The target is a YkgJ family cysteine cluster protein from Desulfovibrionales.

Target sequence: MKKLTPKAAYRKLASIYDRMVDQYSDAAEAIGMTCNGCHDNCCLSFFQHHTYVEWAYMWEGLNQLPAERLEEIREKARIYVESAQDSLNRGERPHLMCPLNIDEQQGICGLYNHRLMICRMHGVPNLLVKPNGQQVQFPGCYRCQELTDLYEADGRSAPVVNRTSLYKDLVMLEMQFVGKNLRQFPKVDHTIAEMIVLGPPRFR

Starting minibinder: DDDDDDDDDDDDEEKIFKLILLRIILKDFKEFLRSHGSYKDNISESDINKAIRPLLKEFVSGDNANNPEVKEVLREVLR

Predicted structure:
């Protein structure tokens, strides 16, 4: 397997991300989905991320910020990690604002163009085709479920994003980014805040 | 292998690809189950994990159910 340079990997990741956004936008438009005025902002969700290539790409974006802004984000991330650990110690799922958010009321991401897969795809219905050919559907967020319920009450089928090729392309890219020794490195299972506190991934 | 060296690498690459893909899919499915459960009921994380364990096991059933590497992925996802 041929290892990609970081720059080549980031261009490929950006292309995969563009495809995710395009498919998300098509599905969202069809059912009238918008996050404007949403009372349960997805940036409060406790999402974990699983690839080195996305982690590294996020840091490419973070490193472009003014030093003062990056330090503010780092401080928010440290607080997030401590507060999330407190919630987990109580057996609760954390419900804390992402350290990249610049407007809690509107849910505006301060690193929008470097958002990770979950941040781009969450909300609309999607499906996966398992290796055995069977399909699994995921209904999306609660607002999306309300909209698809209304949409389907008329006998129509709400559009879904088929994540299968997107996930396969992302996994192939991850292997090309990390290289032959991928199994020797820790598996990635981090919130955005943890990725910020840890710094850029250390395997290169 | 000279071809076996490539063959061993190719076999590892295919195994690694399938395992990483499975891990991402299972994490995605776990998050769906957690969100669905939280939407309907205010149940504890422990109760959610108990409820999702058999569903995740069913998800990987069939050809891969007895593969020790698949079992390890499942254990990690359920952690």
């Amino acid at each position: 397997m041929k290892k990609l340079t970081p720059k080549a990997a980031y261009r490929k990741l950006a292309s995969i991300y563009d495809r995710m956004v395009d498919q998300y936008s098509d599905a969202a438009e069809a059912i009238g989905m918008t996050c404007n005025g949403c009372h349960d902002n997805c940036c409060l969700s406790f999402f974990q991320h699983h690839t080195y290539v996305e982690w590294a790409y996020m840091w490419e974006g973070l490193n472009q910020l003014p030093a003062e802004r990056l330090e503010e984000i780092r401080e928010k991330a440290r607080i997030y990690v401590e507060s999330a650990q407190d919630s987990l110690n109580r057996g609760e799922r954390p419900h804390l604002m992402c350290p990249l958010n610049i407007d809690e009321q509107q849910g505006i991401c301060g690193l929008y163009n470097h958002r990770l897969m979950i941040c781009r795809m969450h909300g609309v219905p999607n499906l996966l085709v398992k290796p055995n050919g069977q399909q699994v559907q995921f209904p999306g967020c609660y607002r999306c479920q309300e909209l698809t319920d209304l949409y389907e009450a008329d006998g129509r089928s709400a559009p879904v994003v088929n994540r299968t090729s997107l996930y396969k392309d992302l996994v192939m890219l991850e292997m090309q980014f990390v290289g032959k020794n991928l199994r020797q490195f820790p598996k990635v299972d981090h919130t955005i805040a943890e990725m910020i506190v840890l710094g850029p991934p250390r395997f290169r | 292998d000279d071809d076996d060296d490539d063959d061993d690498d190719d076999d590892d690459e295919e195994k690694i690809f399938k395992l990483i893909l499975l891990r991402i899919i299972l994490k995605d499915f776990k998050e769906f189950l957690r969100s669905h459960g939280s939407y309907k009921d205010n149940i504890s994380e422990s109760d959610i994990n108990k409820a999702i364990r058999p569903l995740l096991k069913e998800f990987v059933s069939g050809d891969n159910a007895n593969n020790p590497e698949v079992k390890e992925v499942l254990r990690e996802v359920l952690r």

All structures and binding outcomes described here are computed predictions, not measurements.

## Variant 1: Arg23 and Asp28

Problem: The binder's Arg23 lies against target Lys187 and hydrogen-bonds to the backbone of Val188. Binder Asp28 forms a salt bridge with target Arg163 and a hydrogen bond with Tyr167. What happens on changing arginine 23 to isoleucine and aspartate 28 to isoleucine?

Solution: Predicted affinity is far lower, so the starting design remains the template, the best so far and the basis for new variants. No reliable bound structure emerges. Isoleucine cannot make these polar contacts, but either substitution could be responsible.

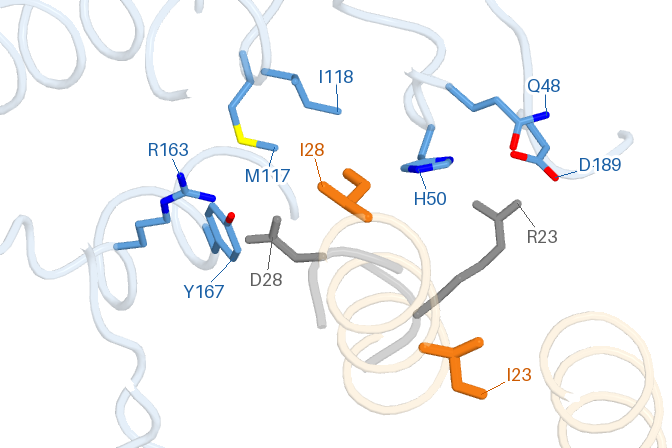
Arginine 23 to isoleucine and aspartate 28 to isoleucine, overlaid on the template's pose, with old side chains gray, new ones orange and target residues, including Arg163, Tyr167 and Asp189, blue. These views use one predicted model apiece and draw its polar contacts as dashes; some don't hold up in repeat predictions, and the text doesn't count them.

## Variant 2: Glu13 and Arg23

Problem: Binder Glu13 hydrogen-bonds to the backbone of target Met1 and touches Met175. How does glutamate 13 to lysine fare alongside arginine 23 to alanine, beside target Val188?

Solution: This variant is expected to be a much weaker binder, and it cannot be placed on the target with confidence. Losing Arg23's hydrogen bond is plausibly costly, though the charge reversal may also contribute.

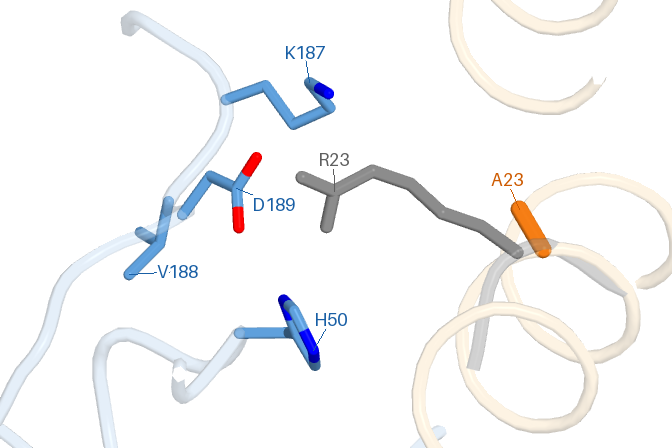
Arginine 23 to alanine, near target Lys187, Val188 and Asp189.

## Variant 3: Arg23 and Tyr39

Problem: Binder Tyr39 has no consistent target contact, while Arg23 reaches target Lys187 and Val188. What follows from arginine 23 to valine with tyrosine 39 to tryptophan?

Solution: Predicted affinity again falls steeply, leaving the pose uncertain. All three variants remove Arg23, suggesting that its long, hydrogen-bonding side chain matters, although none changes it alone.

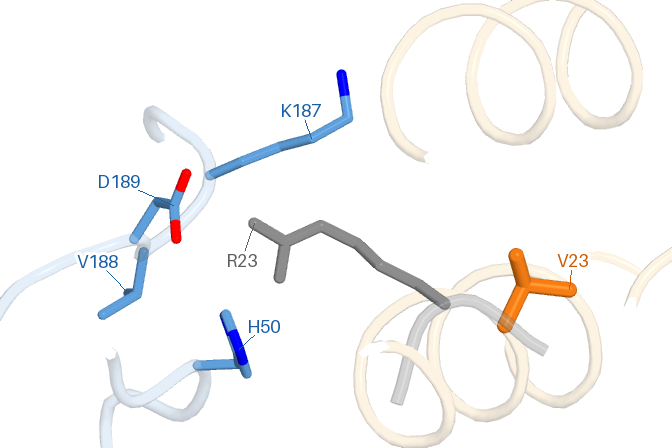
Arginine 23 to valine, near target His50, Lys187 and Val188.

## Variant 4: Phe29 and Tyr39

Problem: Binder Phe29 rests on target Phe138, and Tyr39 lacks a steady partner. What do phenylalanine 29 to glutamate and tyrosine 39 to arginine do?

Solution: Predicted affinity is higher, and this becomes the template. Glu29 takes over from binder Asp28 in bridging to target Arg163, while Arg39 pairs with target Asp40. Binder Asp12 also gains a salt bridge to target Arg183. Better charge matching is a likely reason, though neither substitution can take sole credit.

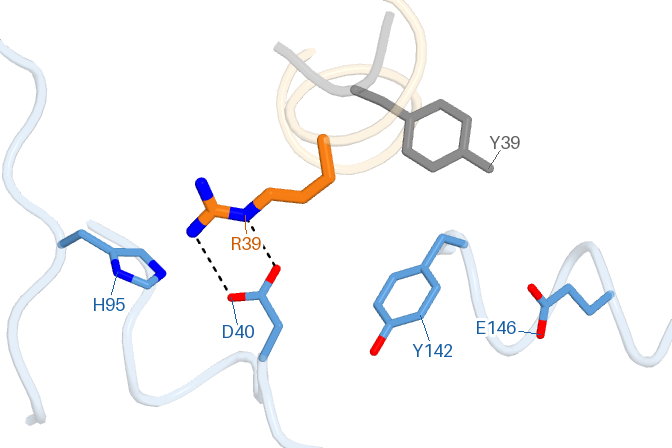
Tyrosine 39 to arginine, with target Asp40, Tyr142 and Glu146.

## Variant 5: Asp6 and Asp28

Problem: Binder Asp6 sits in a loop without lasting target contacts, and Asp28 still hydrogen-bonds to target Tyr167. What about aspartate 6 to threonine and aspartate 28 to methionine?

Solution: Predicted affinity is about the same, and the template stays. Thr6 finds no partner, while Met28 lies against target Met117, Ile118 and Tyr167. New hydrophobic contact may offset the lost hydrogen bond and salt bridges lost elsewhere.

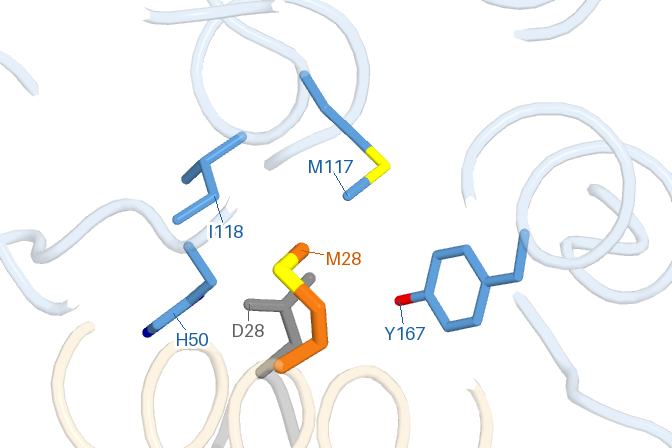
Aspartate 28 to methionine, among target Met117, Ile118 and Tyr167.

## Variant 6: Asp12 and Ile16

Problem: Early in the binder's first helix, Asp12 pairs with target Arg183, and Ile16 touches target Met175 and Arg183. Do aspartate 12 to tyrosine and isoleucine 16 to leucine change anything?

Solution: Expected binding hardly moves, so neither is kept. Tyr12 leans on target Arg183, and Leu16 retains the old contacts while adding target Leu182. This patch seems to accept packing in place of a salt bridge.

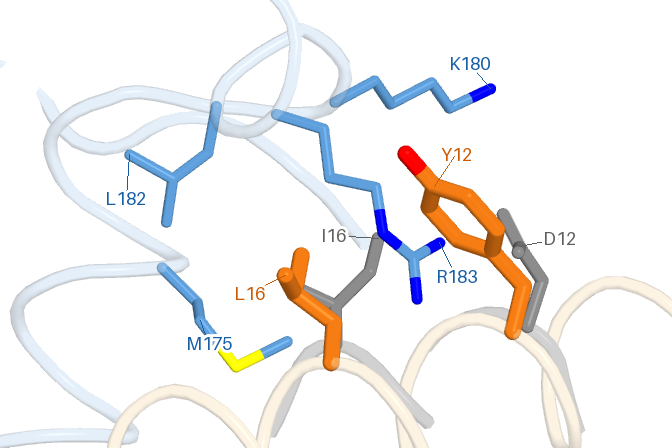
Aspartate 12 to tyrosine and isoleucine 16 to leucine, beside target Met175, Leu182 and Arg183.

## Variant 7: Ile24 and Leu33

Problem: Binder Ile24 sits against target His50 and Tyr167, while Leu33 only grazes target Phe138. What comes of isoleucine 24 to alanine and leucine 33 to asparagine?

Solution: A far weaker binder is expected, with no dependable pose to inspect. Alanine may leave a gap at the interface, and asparagine, a poor helix former, may unsettle the first helix.

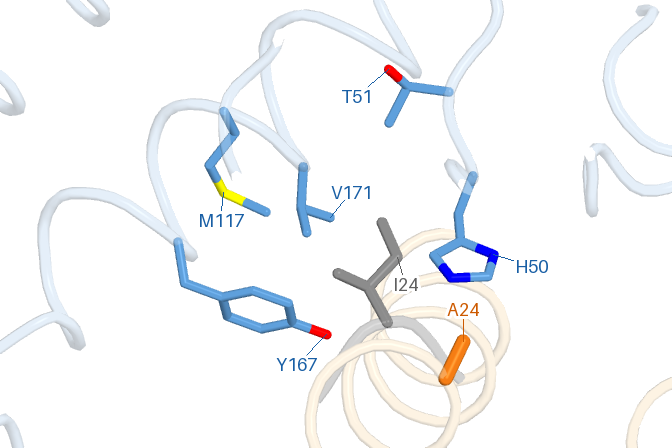
Isoleucine 24 to alanine, near target His50, Tyr167 and Val171.

## Variant 8: Phe32 and Glu76

Problem: Binder Phe32 nestles among target His122, Phe138 and Arg163. Glu76, in the binder's third helix, lies near the similarly charged target Asp189. How do phenylalanine 32 to valine and glutamate 76 to arginine fare?

Solution: Predicted affinity is much lower, and the bound arrangement is uncertain. Valine may be too short to fill Phe32's space. Arg76 might suit target Asp189 but could repel nearby Lys187, so the cause stays open.

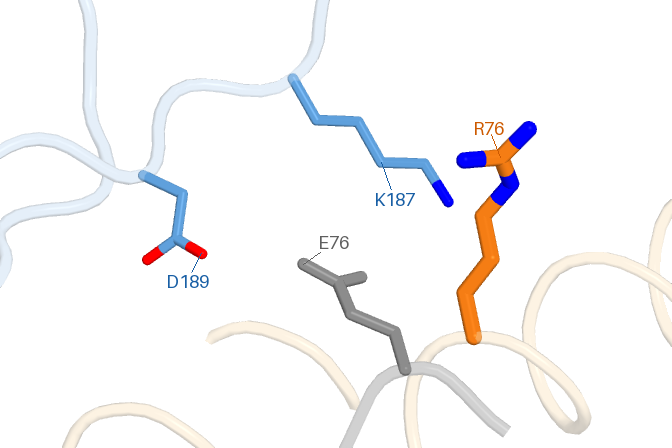
Glutamate 76 to arginine, overlaid on the template's pose beside target Lys187 and Asp189.

## Variant 9: Leu55 and Glu69

Problem: Leu55, in the binder's second helix, touches target Lys130, and Glu69, in the third, pairs with target Arg183. What is the effect of leucine 55 to lysine and glutamate 69 to tyrosine?

Solution: The variant is expected to be a weaker binder. Tyr69 touches target Arg183 without a salt bridge, and Lys55 only brushes target Lys130 and Gln134. The pose shifts, separating binder Glu29 from target Arg163. Both substitutions probably suit these positive partners less well.

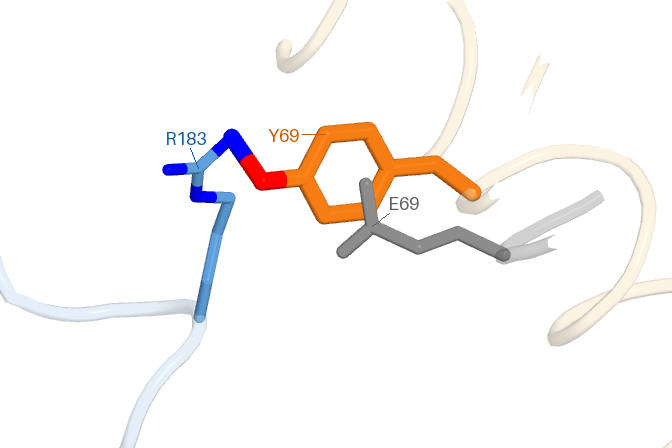
Glutamate 69 to tyrosine, beside target Arg183.

## Variant 10: Pro54 and Glu58

Problem: In the binder's second helix, Pro54 has no regular target contact, while Glu58 pairs with target Lys130 and hydrogen-bonds to Asn132. What happens with proline 54 to aspartate and glutamate 58 to aspartate?

Solution: A stronger binder is expected, and both substitutions join the template. Asp58 keeps the salt bridge but loses the hydrogen bond, and Asp54 has no steady partner. Binder Phe32 gains target Ile118, while binder Ile20 loses target Met175. These contacts do not clearly explain the gain; replacing proline may help the helix settle.

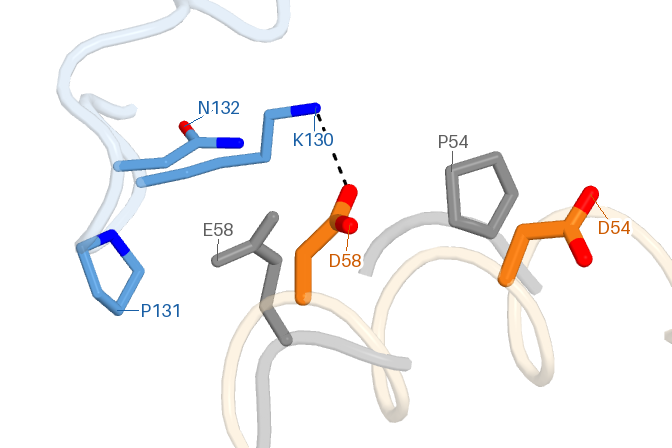
Proline 54 to aspartate and glutamate 58 to aspartate, with target Lys130, Pro131 and Asn132.

## Variant 11: Phe32 and Ser35

Problem: Binder Phe32 now contacts target Ile118, His122, Phe138 and Arg163, and binder Ser35 hydrogen-bonds to that same histidine. What do phenylalanine 32 to methionine and serine 35 to glutamate bring?

Solution: Predicted affinity is essentially level, and the template stands. Met32 retains target His122 and Phe138, while Glu35 hydrogen-bonds to target Ser45 and touches Phe47. Methionine may supply reach that valine lacks.

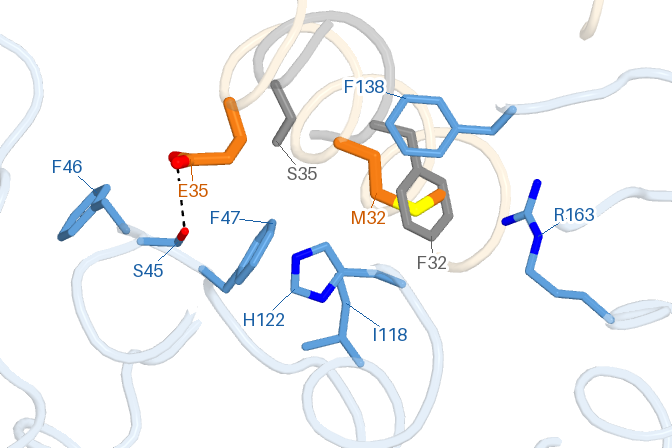
Phenylalanine 32 to methionine and serine 35 to glutamate, near target Ser45, His122 and Phe138.

## Variant 12: Glu29 and Glu31

Problem: Binder Glu29 pairs with target Arg163, while binder Glu31 pairs with target Arg93 and rests on Phe47. What about glutamate 29 to histidine and glutamate 31 to proline?

Solution: Predicted affinity is lower. His29 hydrogen-bonds to target Asn126 and touches Leu128, Phe138 and Tyr167, and Pro31 stays on target Phe47. Both salt bridges vanish, although binder Asp28 reconnects with target Arg163. The lost charge, a proline within the helix, or both could explain the drop.

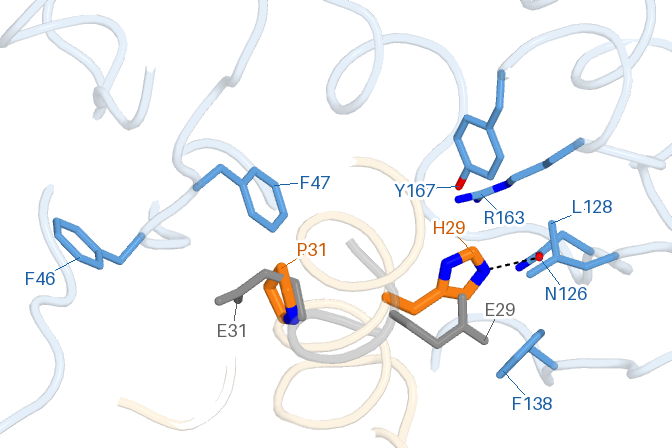
Glutamate 29 to histidine and glutamate 31 to proline, with target Phe47, Asn126 and Arg163.

## Variant 13: Ser35 and Lys40

Problem: Binder Ser35 hydrogen-bonds to target His122, and Lys40 skims target Gln145. How do serine 35 to glutamate and lysine 40 to histidine compare?

Solution: The variant is expected to bind about as well as the template, which stays. Glu35 again finds target Ser45, and the backbone of His40 hydrogen-bonds to target Tyr142. Binder Asp12 loses its salt bridge, so gains and losses may cancel.

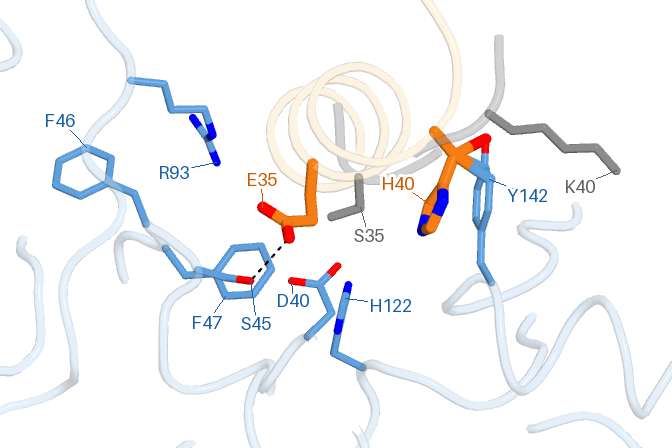
Serine 35 to glutamate and lysine 40 to histidine, near target Ser45, Phe47 and Tyr142.

## Variant 14: Glu31 and Arg79

Problem: Binder Glu31 engages target Phe47 and Arg93, while the binder's terminal Arg79 scarcely reaches target Asp189. What follows from glutamate 31 to leucine and arginine 79 to asparagine?

Solution: Predicted affinity holds steady, and neither is adopted. Leu31 still covers target Phe47, and Asn79 has no stable contact. The salt bridge to target Arg93 appears dispensable.

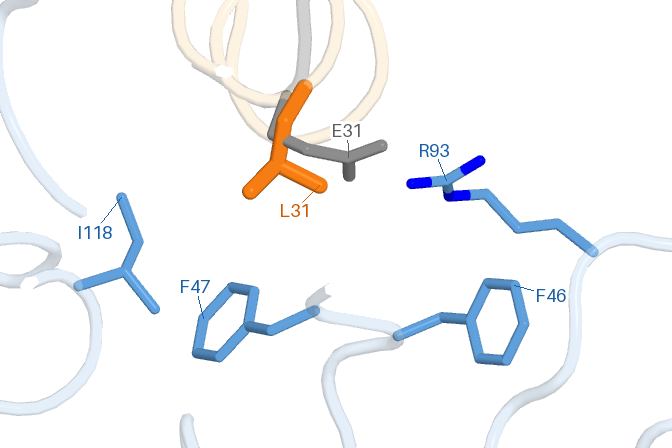
Glutamate 31 to leucine, beside target Phe47, Arg93 and Ile118.

## Variant 15: Glu13 and Lys40

Problem: Binder Glu13 contacts target Met1 and Met175, and Lys40 lightly meets target Gln145. Do glutamate 13 to tyrosine and lysine 40 to glutamine matter?

Solution: Little changes in predicted affinity, so the template is retained. Tyr13 touches both methionines without the hydrogen bond to target Met1, and Gln40 has no steady partner. Neither lost contact seems essential.

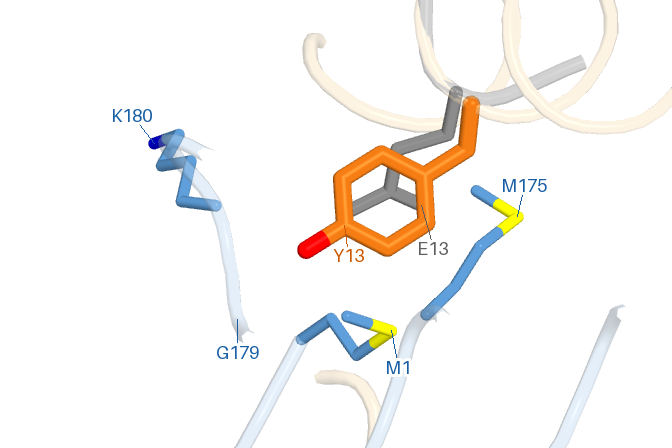
Glutamate 13 to tyrosine, with target Met1 and Met175.

## Variant 16: Glu29 and Glu31 revisited

Problem: Binder Glu29 and Glu31 pair with target Arg163 and Arg93, respectively. What results from glutamate 29 to aspartate and glutamate 31 to valine?

Solution: Predicted affinity is similar, leaving the template in place. Asp29 keeps the bridge to target Arg163 and touches Phe138, while Val31 meets target Phe47 and Ile118. Unlike variant 12, this pair preserves the acid and avoids proline, either of which may explain the difference.

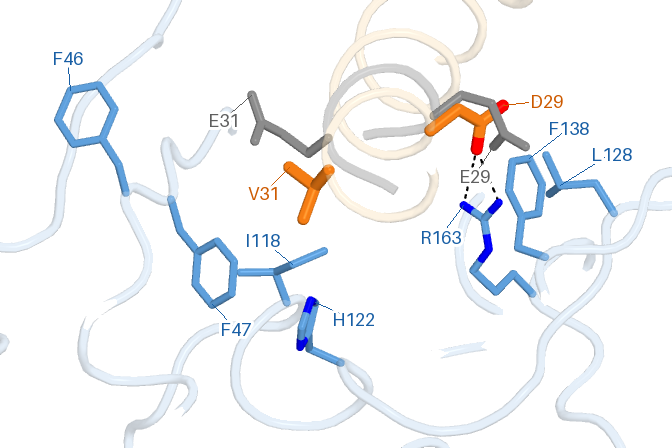
Glutamate 29 to aspartate and glutamate 31 to valine, among target Phe47, Ile118, Phe138 and Arg163.

## What the predictions favor

The best design is variant 10, with far higher predicted affinity than the start. It carries phenylalanine 29 to glutamate, tyrosine 39 to arginine, proline 54 to aspartate and glutamate 58 to aspartate.

Final sequence: DDDDDDDDDDDDEEKIFKLILLRIILKDEKEFLRSHGSRKDNISESDINKAIRDLLKDFVSGDNANNPEVKEVLREVLR

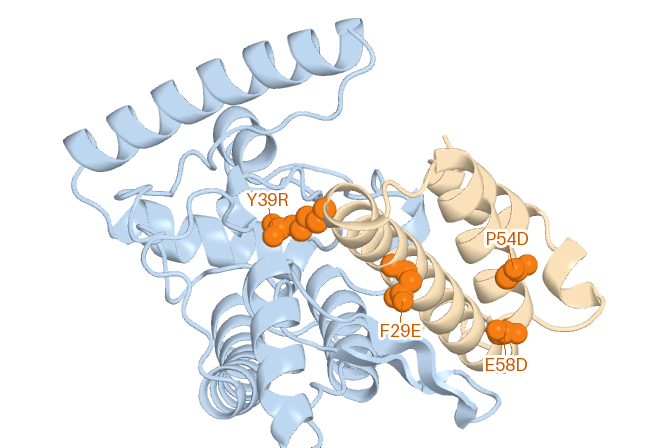
The final complex, with the target pale blue, the binder pale orange and side chains that differ from the start as orange spheres.

The predictions favor a long first helix with a hydrophobic face. Binder Ile16, Phe17, Ile20 and Leu21 cover the target surface around Val171 and Met175, while binder Ile24 and Ile25 reach target His50 and Tyr167, respectively. Binder position 32 appears to need a large nonpolar side chain, such as phenylalanine or methionine, against target His122 and Phe138.

Around that face, they favor binder Arg23 at the backbone of target Val188, and acids at binder positions 29, 58 and 69 facing target Arg163, Lys130 and Arg183. Binder Arg39 ends up against target Cys141 and Tyr142, without its earlier salt bridge. Binder positions 12, 13, 28, 31, 35 and 40 tolerate some variety.

The predictions argue against replacing Arg23, shrinking Ile24 or Phe32, putting proline inside the first helix, or removing the acids at 29 and 69. Because every substitution comes paired with another, each of these preferences remains an inference.